Target, a DUF551 domain-containing protein from Enterobacteriaceae: MLAAAPHDTPALNSVQSVVTVSDAWIPVSERMPIPGVDVLVAKEFFGPGDWRRKVGHVRHEDSGWNIYGASWAPTHWMPLPAAPQEVKGE

Starting design, an 85-residue minibinder: SRHISAPKMLENLRLVVNGDPDAMEPFRRAVPPDKRAEVKAILEAGDLAGLRRFLRRNFNMRPSDKELREIAALMKRAIAAIEAQ

Backbone model:
């Protein structure tokens, strides 16, 4: 957007006012993410500010968590940020 | 102003003992060298009352007697685990 969009940008309305995405951490006790969808996960270990954050997802099979390189269950999650987008030339 | 419940401490100490890197680094920060020396002396002496005071002071924790004994055992092993690295 800040870089002037070409006149023939095909889908300007595809980025508009979709439902607000939470930019706050969601307790797993409040709401679980959709299974199989990667999310940011977090757990506080031994004191204030000692949060570990990783990527994980809930398994379809048993509603447990898969977290890369970890064996712990998170207490919080949030959606991953959007993937980087390459600017299409005009 | 660390604040951790005894059940959470036990869970996290088991992760440290099992070599989970996500638990080990926080444990090193929570028990830096000066506090580690203090708690090692308490544990070597079998001083459960001292351990209770240490946990209250450093983690604002009030374990049951059973939890205190379990923490003592796991803390010894967790310290050994981070010192073997």
């Amino acid at each position: 957007m800040l870089a002037a969009a070409p006149h023939d940008t095909p889908a300007l309305n595809s980025v508009q006012s979709v439902v607000t995405v939470s930019d706050a951490w969601i307790p797993v006790s409040e709401r679980m993410p959709i299974p199989g969808v990667d999310v940011l996960v977090a757990k506080e270990f031994f004191g204030p500010g000692d949060w570990r954050r990783k990527v994980g997802h809930v398994r379809h099979e048993d509603s447990g968590w898969n977290i890369y390189g970890a064996s712990w269950a998170p207490t919080h999650w949030m959606p991953l940020p959007a993937a980087p987008q390459e600017v299409k030339g005009e | 102003s660390r604040h951790i419940s005894a059940p959470k401490m036990l869970e996290n100490l088991r992760l440290v003992v099992n070599g989970d890197p996500d638990a080990m680094e926080p444990f090193r920060r929570a028990v830096p060298p000066d506090k580690r020396a203090e708690v090692k002396a308490i544990l070597e002496a079998g001083d459960l009352a001292g351990l209770r005071r240490f946990l209250r002071r450093n983690f604002n924790m009030r374990p049951s007697d059973k939890e205190l004994r379990e923490i003592a055992a796991l803390m010894k092993r967790a310290i050994a685990a981070i010192e073997a690295q």

The site is built around two target loops. One carries Phe45, Phe46, Gly47, Pro48 and Asp50, and the other runs from Gly69 through Ser71 to Trp72. The adjoining strands contribute Lys43, Glu44, Trp51, Arg52 and Lys54. The binder meets this surface with its N-terminal loop, its first two helices and the loop between them. Every structure and outcome here is computed, and none is measured.

Round 1 tests I79V, and the predicted result is a neutral change. Binder position 79 lies in helix 5, where neither isoleucine nor the smaller valine keeps a steady contact with the target. Small shifts appear elsewhere, including a salt bridge from binder Arg2 to target Asp50, but they bring no net benefit. The starting design remains the parent sequence, the best so far and the base for the next mutation.

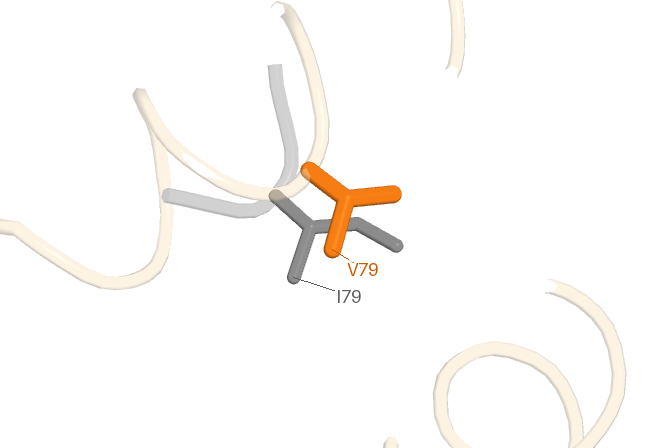
I79V, with no target residue near enough to draw; close-ups show the old side chain in gray, the new one in orange and target residues in blue. Dashes in these pictures mark polar contacts in a single prediction; the description keeps to bonds found in a majority of the models.

In round 2, introducing P26L greatly increases the binder's predicted affinity. Pro26, in helix 2, rests against target Phe45, Asp50 and Arg52, whereas leucine lies against Phe45 and Phe46. Leucine probably suits these aromatic rings better, and it also restores a backbone NH that proline denies the helix. The gain comes despite some lost contacts, among them the salt bridge from binder Arg29 to target Asp50. P26L is carried forward.

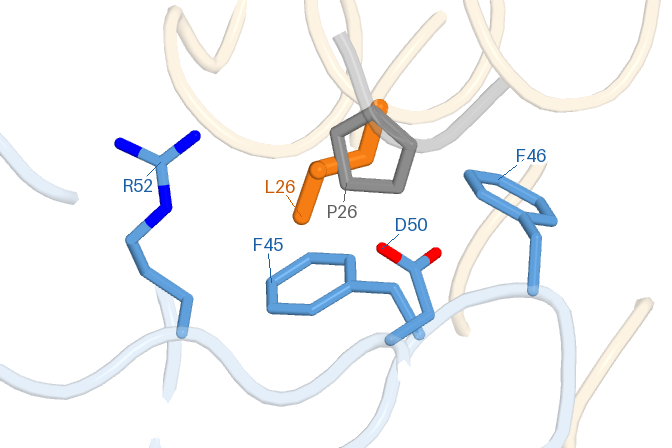
P26L beside target Phe45, Phe46, Asp50 and Arg52.

Round 3 makes D20H, and the variant is predicted to bind far more loosely than the parent sequence. Asp20, in the loop between binder helices 1 and 2, hydrogen-bonds to both the backbone and the side chain of target Ser71. With histidine there, no reliable bound arrangement emerges. A bulkier, mostly neutral ring presumably cannot reproduce the bonds of a compact carboxylate. Asp20 stays.

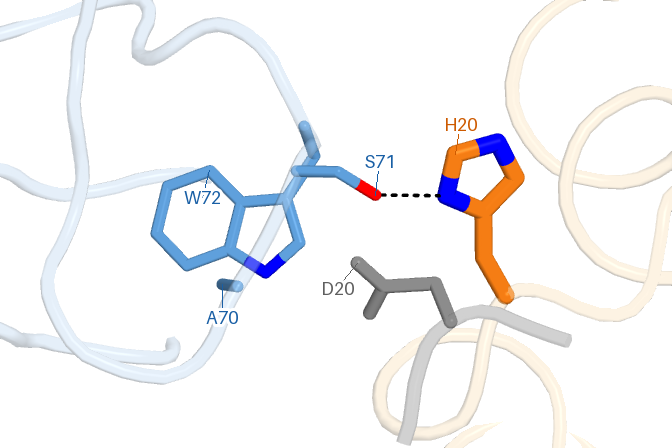
D20H with target Ala70, Ser71 and Trp72.

Round 4 brings L15I, which is computed to make little difference. Leucine and isoleucine at this helix 1 position both lean on target Trp72. The indole ring seems content with either branching pattern on a nonpolar side chain of this size. The parent sequence keeps Leu15.

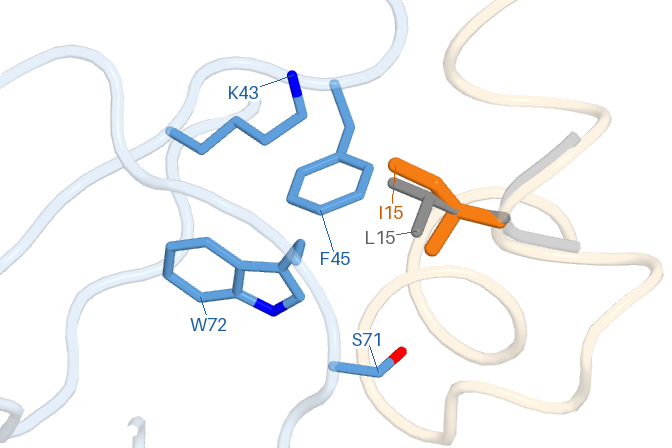
L15I among target Lys43, Phe45, Ser71 and Trp72.

In round 5, F59L leaves the predicted affinity essentially unchanged. Binder Phe59, in helix 4, only grazes target Phe46, and leucine does the same. A few contacts form elsewhere, such as binder Leu13 against Phe46, without moving the result. The position appears too peripheral for the ring to matter, and the mutation is not kept.

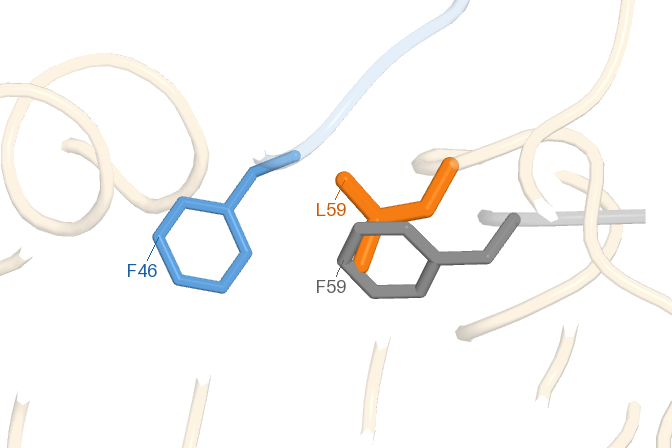
F59L near target Phe46.

Round 6 tries N12D, and the variant is predicted to bind more tightly than the parent sequence. Asn12, in helix 1, hydrogen-bonds to target Lys43 and the backbone of Phe45 while lying against Phe45 and Phe46. Aspartate keeps that packing, turns the Lys43 contact into a salt bridge and bonds to the backbone of Phe46 instead.

The likely benefit is a negative charge beside the lysine with almost no change in shape. Nearby, binder Lys8 trades its salt bridge with target Glu44 for a backbone hydrogen bond and sits close to the like-charged Lys43, a possible cost that Asp12 may soften. N12D joins the parent sequence.

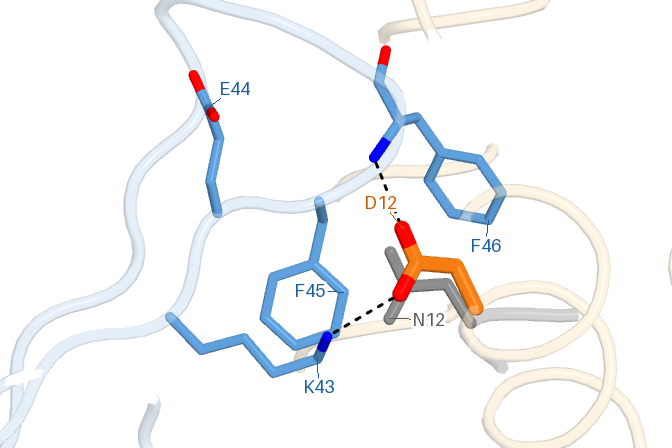
N12D with target Lys43, Glu44, Phe45 and Phe46.

Round 7 tests P21S, a neutral change by prediction. At the start of binder helix 2, proline and serine each just brush target Gly69. Neither the rigid ring nor the hydroxyl seems to offer the target much, so Pro21 remains.

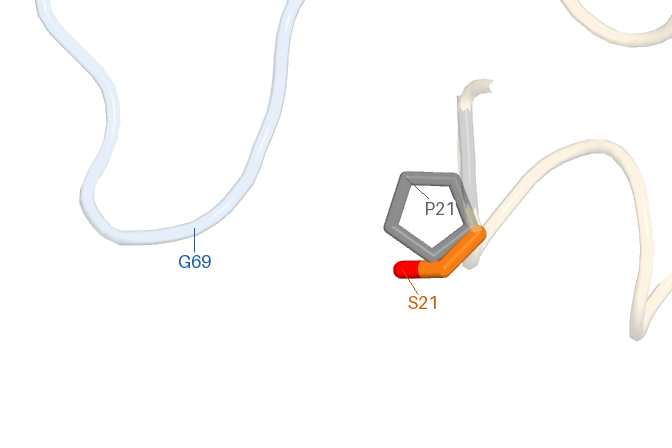
P21S next to target Gly69.

In round 8, introducing R2I and L26F together increases the predicted affinity. In the binder's N-terminal loop, Arg2 gives up a hydrogen bond to the backbone of target Phe46 and a salt bridge to Asp50, and Ile2 settles against Pro48. In helix 2, Phe26 keeps the contacts that leucine has by now with Phe45 and Asp50, and it also reaches Arg52. Binder Ile4 gains target Gly47, and binder Asp22 gains Phe45.

Isoleucine is a plausible nonpolar partner for a proline ring, and phenylalanine can lie against both an aromatic ring and an arginine's flat charged group. Neither mutation is tested alone, so the credit cannot be divided. Both are carried forward.

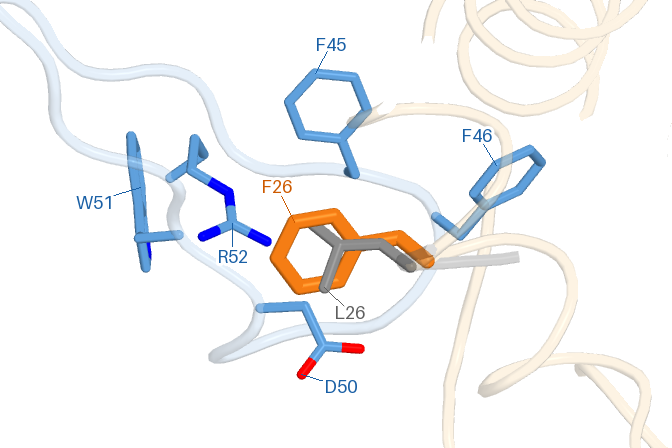
L26F with target Phe45, Phe46, Asp50, Trp51 and Arg52.

Round 9 makes D20P, and the modelled binding is far looser than that of the parent sequence. The variant finds no dependable placement on the target. Proline has no side-chain group to replace the hydrogen bonds from Asp20 to target Ser71, and it may also distort the binder's loop. The mutation is dropped.

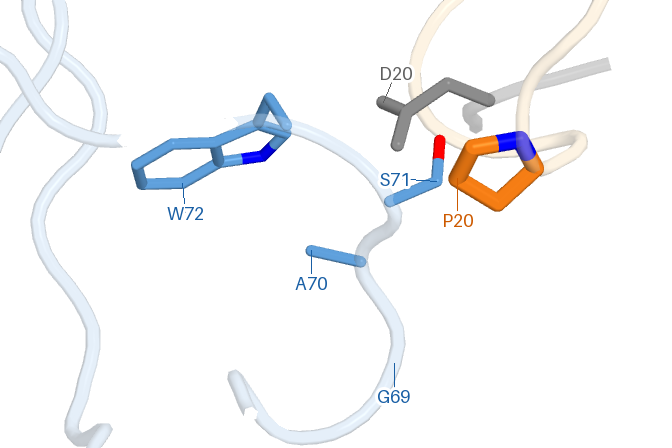
D20P, laid onto the earlier design's pose, with target Gly69, Ala70, Ser71 and Trp72.

Round 10 tests D22P, and the prediction is a major setback. Asp22, early in binder helix 2, forms salt bridges with target Arg52 and Lys54, hydrogen-bonds to Trp72 and lies against Phe45 and Arg52. The proline variant yields no trustworthy complex. The loss of a carboxylate between these basic residues is the probable cause, though a second proline straight after Pro21 could also strain the backbone. Asp22 stays.

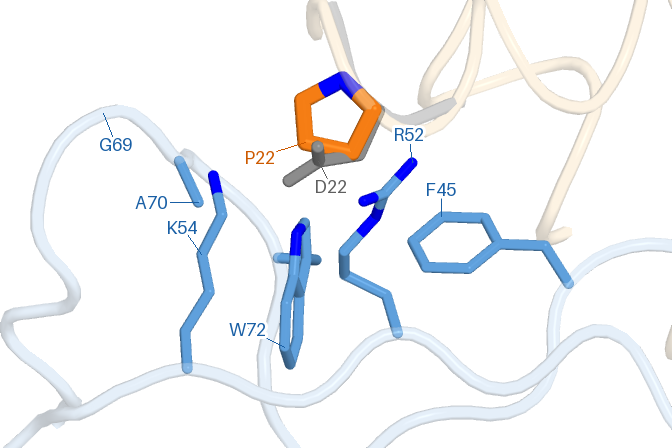
D22P, laid onto the earlier design's pose, with target Phe45, Arg52, Lys54 and Trp72.

In round 11, introducing D12N with P21L sharply decreases the predicted affinity. Asn12 retains only its packing on target Phe46, without the Lys43 salt bridge, the backbone hydrogen bond or the Phe45 contact. Leu21 loses proline's faint touch on Gly69. Binder Ile2 and Ile4 also slip off target Pro48 and Gly47, respectively. Round 6 makes position 12 the likelier culprit, but this pair alone cannot establish that. Neither mutation is kept.

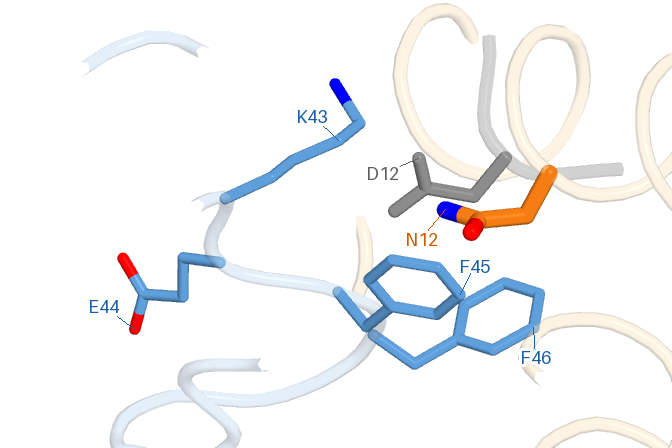
D12N with target Lys43, Glu44, Phe45 and Phe46.

Round 12 tries D12R, and the variant is expected to bind far more loosely than the parent sequence. No convincing bound structure is obtained. Arginine puts a long, positive side chain where a short, negative one pairs with target Lys43, so both repulsion and crowding against the Phe45–Phe46 loop are plausible. The parent sequence keeps Asp12.

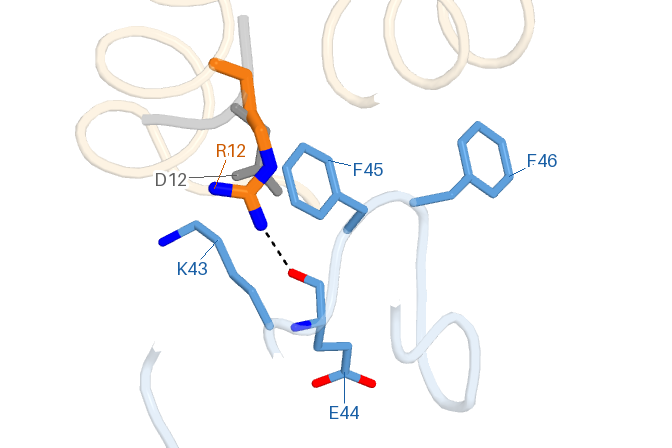
D12R facing target Lys43, Glu44, Phe45 and Phe46.

Round 13 combines L13F and L15E in helix 1, and the computed result is a large setback. Phe13 contacts target Phe46 just as leucine does. Glu15 still lies against Trp72 and adds a hydrogen bond to Ser71, so the contacts do not explain the loss. A charge against the indole, close to binder Asp20, may be costly, or the larger Phe13 may disturb the binder's packing. The two effects cannot be separated, and both mutations are discarded.

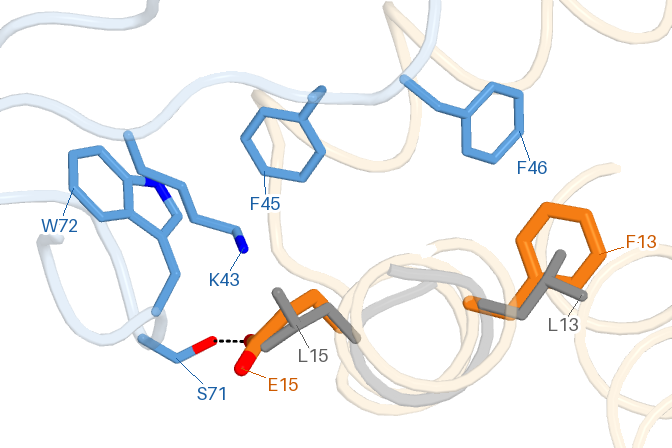
L13F and L15E with target Lys43, Phe45, Phe46, Ser71 and Trp72.

In round 14, introducing D20E decreases the predicted affinity. Glutamate keeps the hydrogen bond to the backbone of target Ser71 but loses the one to its side chain, resting against Ser71 and Trp72 instead. The loss is milder than with histidine or proline. Together, these variants suggest that a carboxylate helps at position 20 and that aspartate's shorter reach places it best. Asp20 is retained.

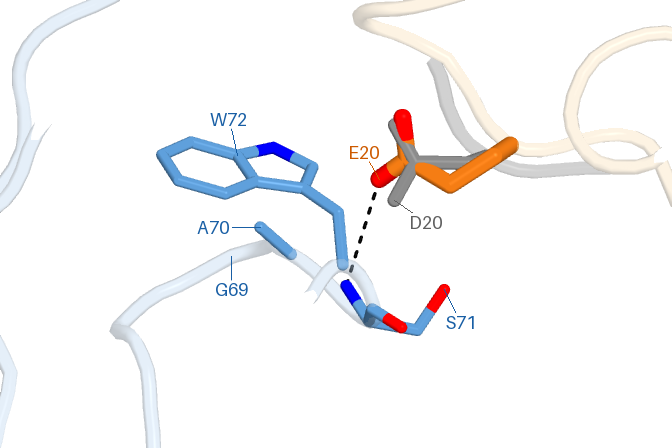
D20E with target Gly69, Ala70, Ser71 and Trp72.

Round 15 makes F27Y, and predicted binding is far looser than for the parent sequence. Both rings at this helix 2 position sit against target Phe46, and binder Lys8 and Phe26 even gain contacts with that residue. The contacts offer no explanation. One possibility is that the added hydroxyl is buried in nonpolar surroundings without a hydrogen-bond partner. Phe27 stays.

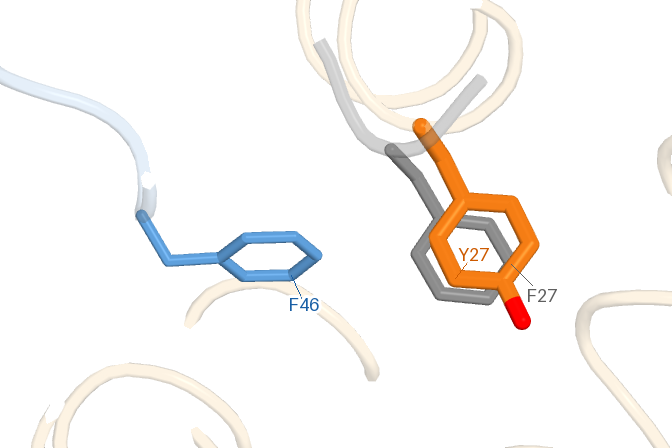
F27Y against target Phe46.

Round 16 tests D12N alone, and the prediction is a large setback. As in round 11, Asn12 keeps only its contact with target Phe46. Binder Ile2 and Ile4 come away from the Phe46–Pro48 loop, and new contacts from binder Lys8, Glu11 and Leu15 to Phe46 do not compensate.

This mutation is therefore enough to produce a loss like that of round 11 without P21L. The drop also exceeds the gain in round 6, which suggests that the design with Ile2 and Phe26 depends more heavily on Asp12. The mutation is not kept.

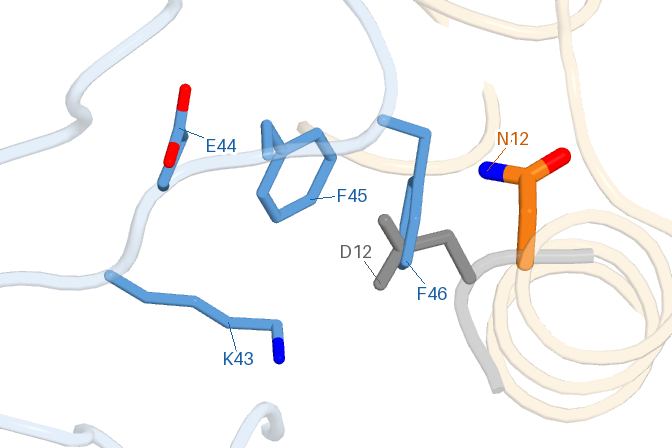
D12N with target Lys43, Glu44, Phe45 and Phe46.

The best design overall is the one from round 8. It differs from the start by R2I, N12D and P26F, the last reached by way of leucine. It is predicted to bind far better than the starting design, and its interface is modelled with confidence.

Final design: SIHISAPKMLEDLRLVVNGDPDAMEFFRRAVPPDKRAEVKAILEAGDLAGLRRFLRRNFNMRPSDKELREIAALMKRAIAAIEAQ

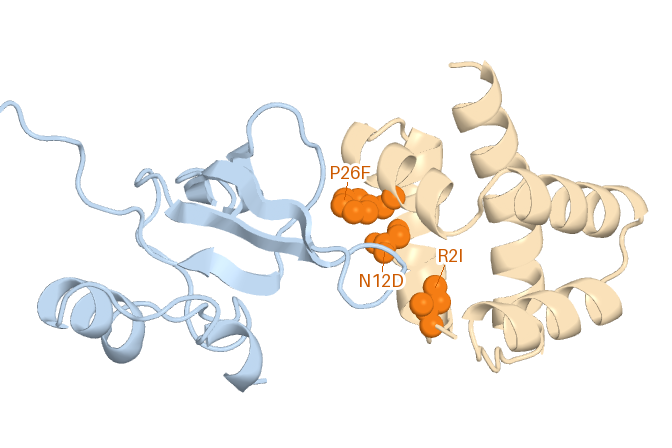
The final complex, with the target in pale blue, the binder in pale orange and the side chains that differ from the start as orange spheres.

For this target, the predictions favor a nonpolar surface around its Phe45 and Phe46, bordered by well-placed aspartates. Binder Ile4, Met9, Leu13, Val16, Phe27 and Ala30 surround Phe46, while Ala23 and Phe26 cover Phe45. Position 26 does best with a large hydrophobic residue, with phenylalanine favored in combination with Ile2 against target Pro48. Position 15 accepts leucine or isoleucine against target Trp72.

The aspartates belong at position 12 for target Lys43 and the Phe46 backbone, at 20 for Ser71, and at 22 for Arg52, Lys54 and Trp72. Binder Glu11, Glu25 and Arg29 add salt bridges to target Lys43, Arg52 and Asp50, respectively, though their worth is untested.

The predictions argue against asparagine or arginine at 12, histidine, proline or even glutamate at 20, proline at 22 or 26, tyrosine at 27, and the pairing of Phe13 with Glu15. Positions 21, 59 and 79 tolerate serine, leucine and valine, respectively, but those mutations bring no predicted gain.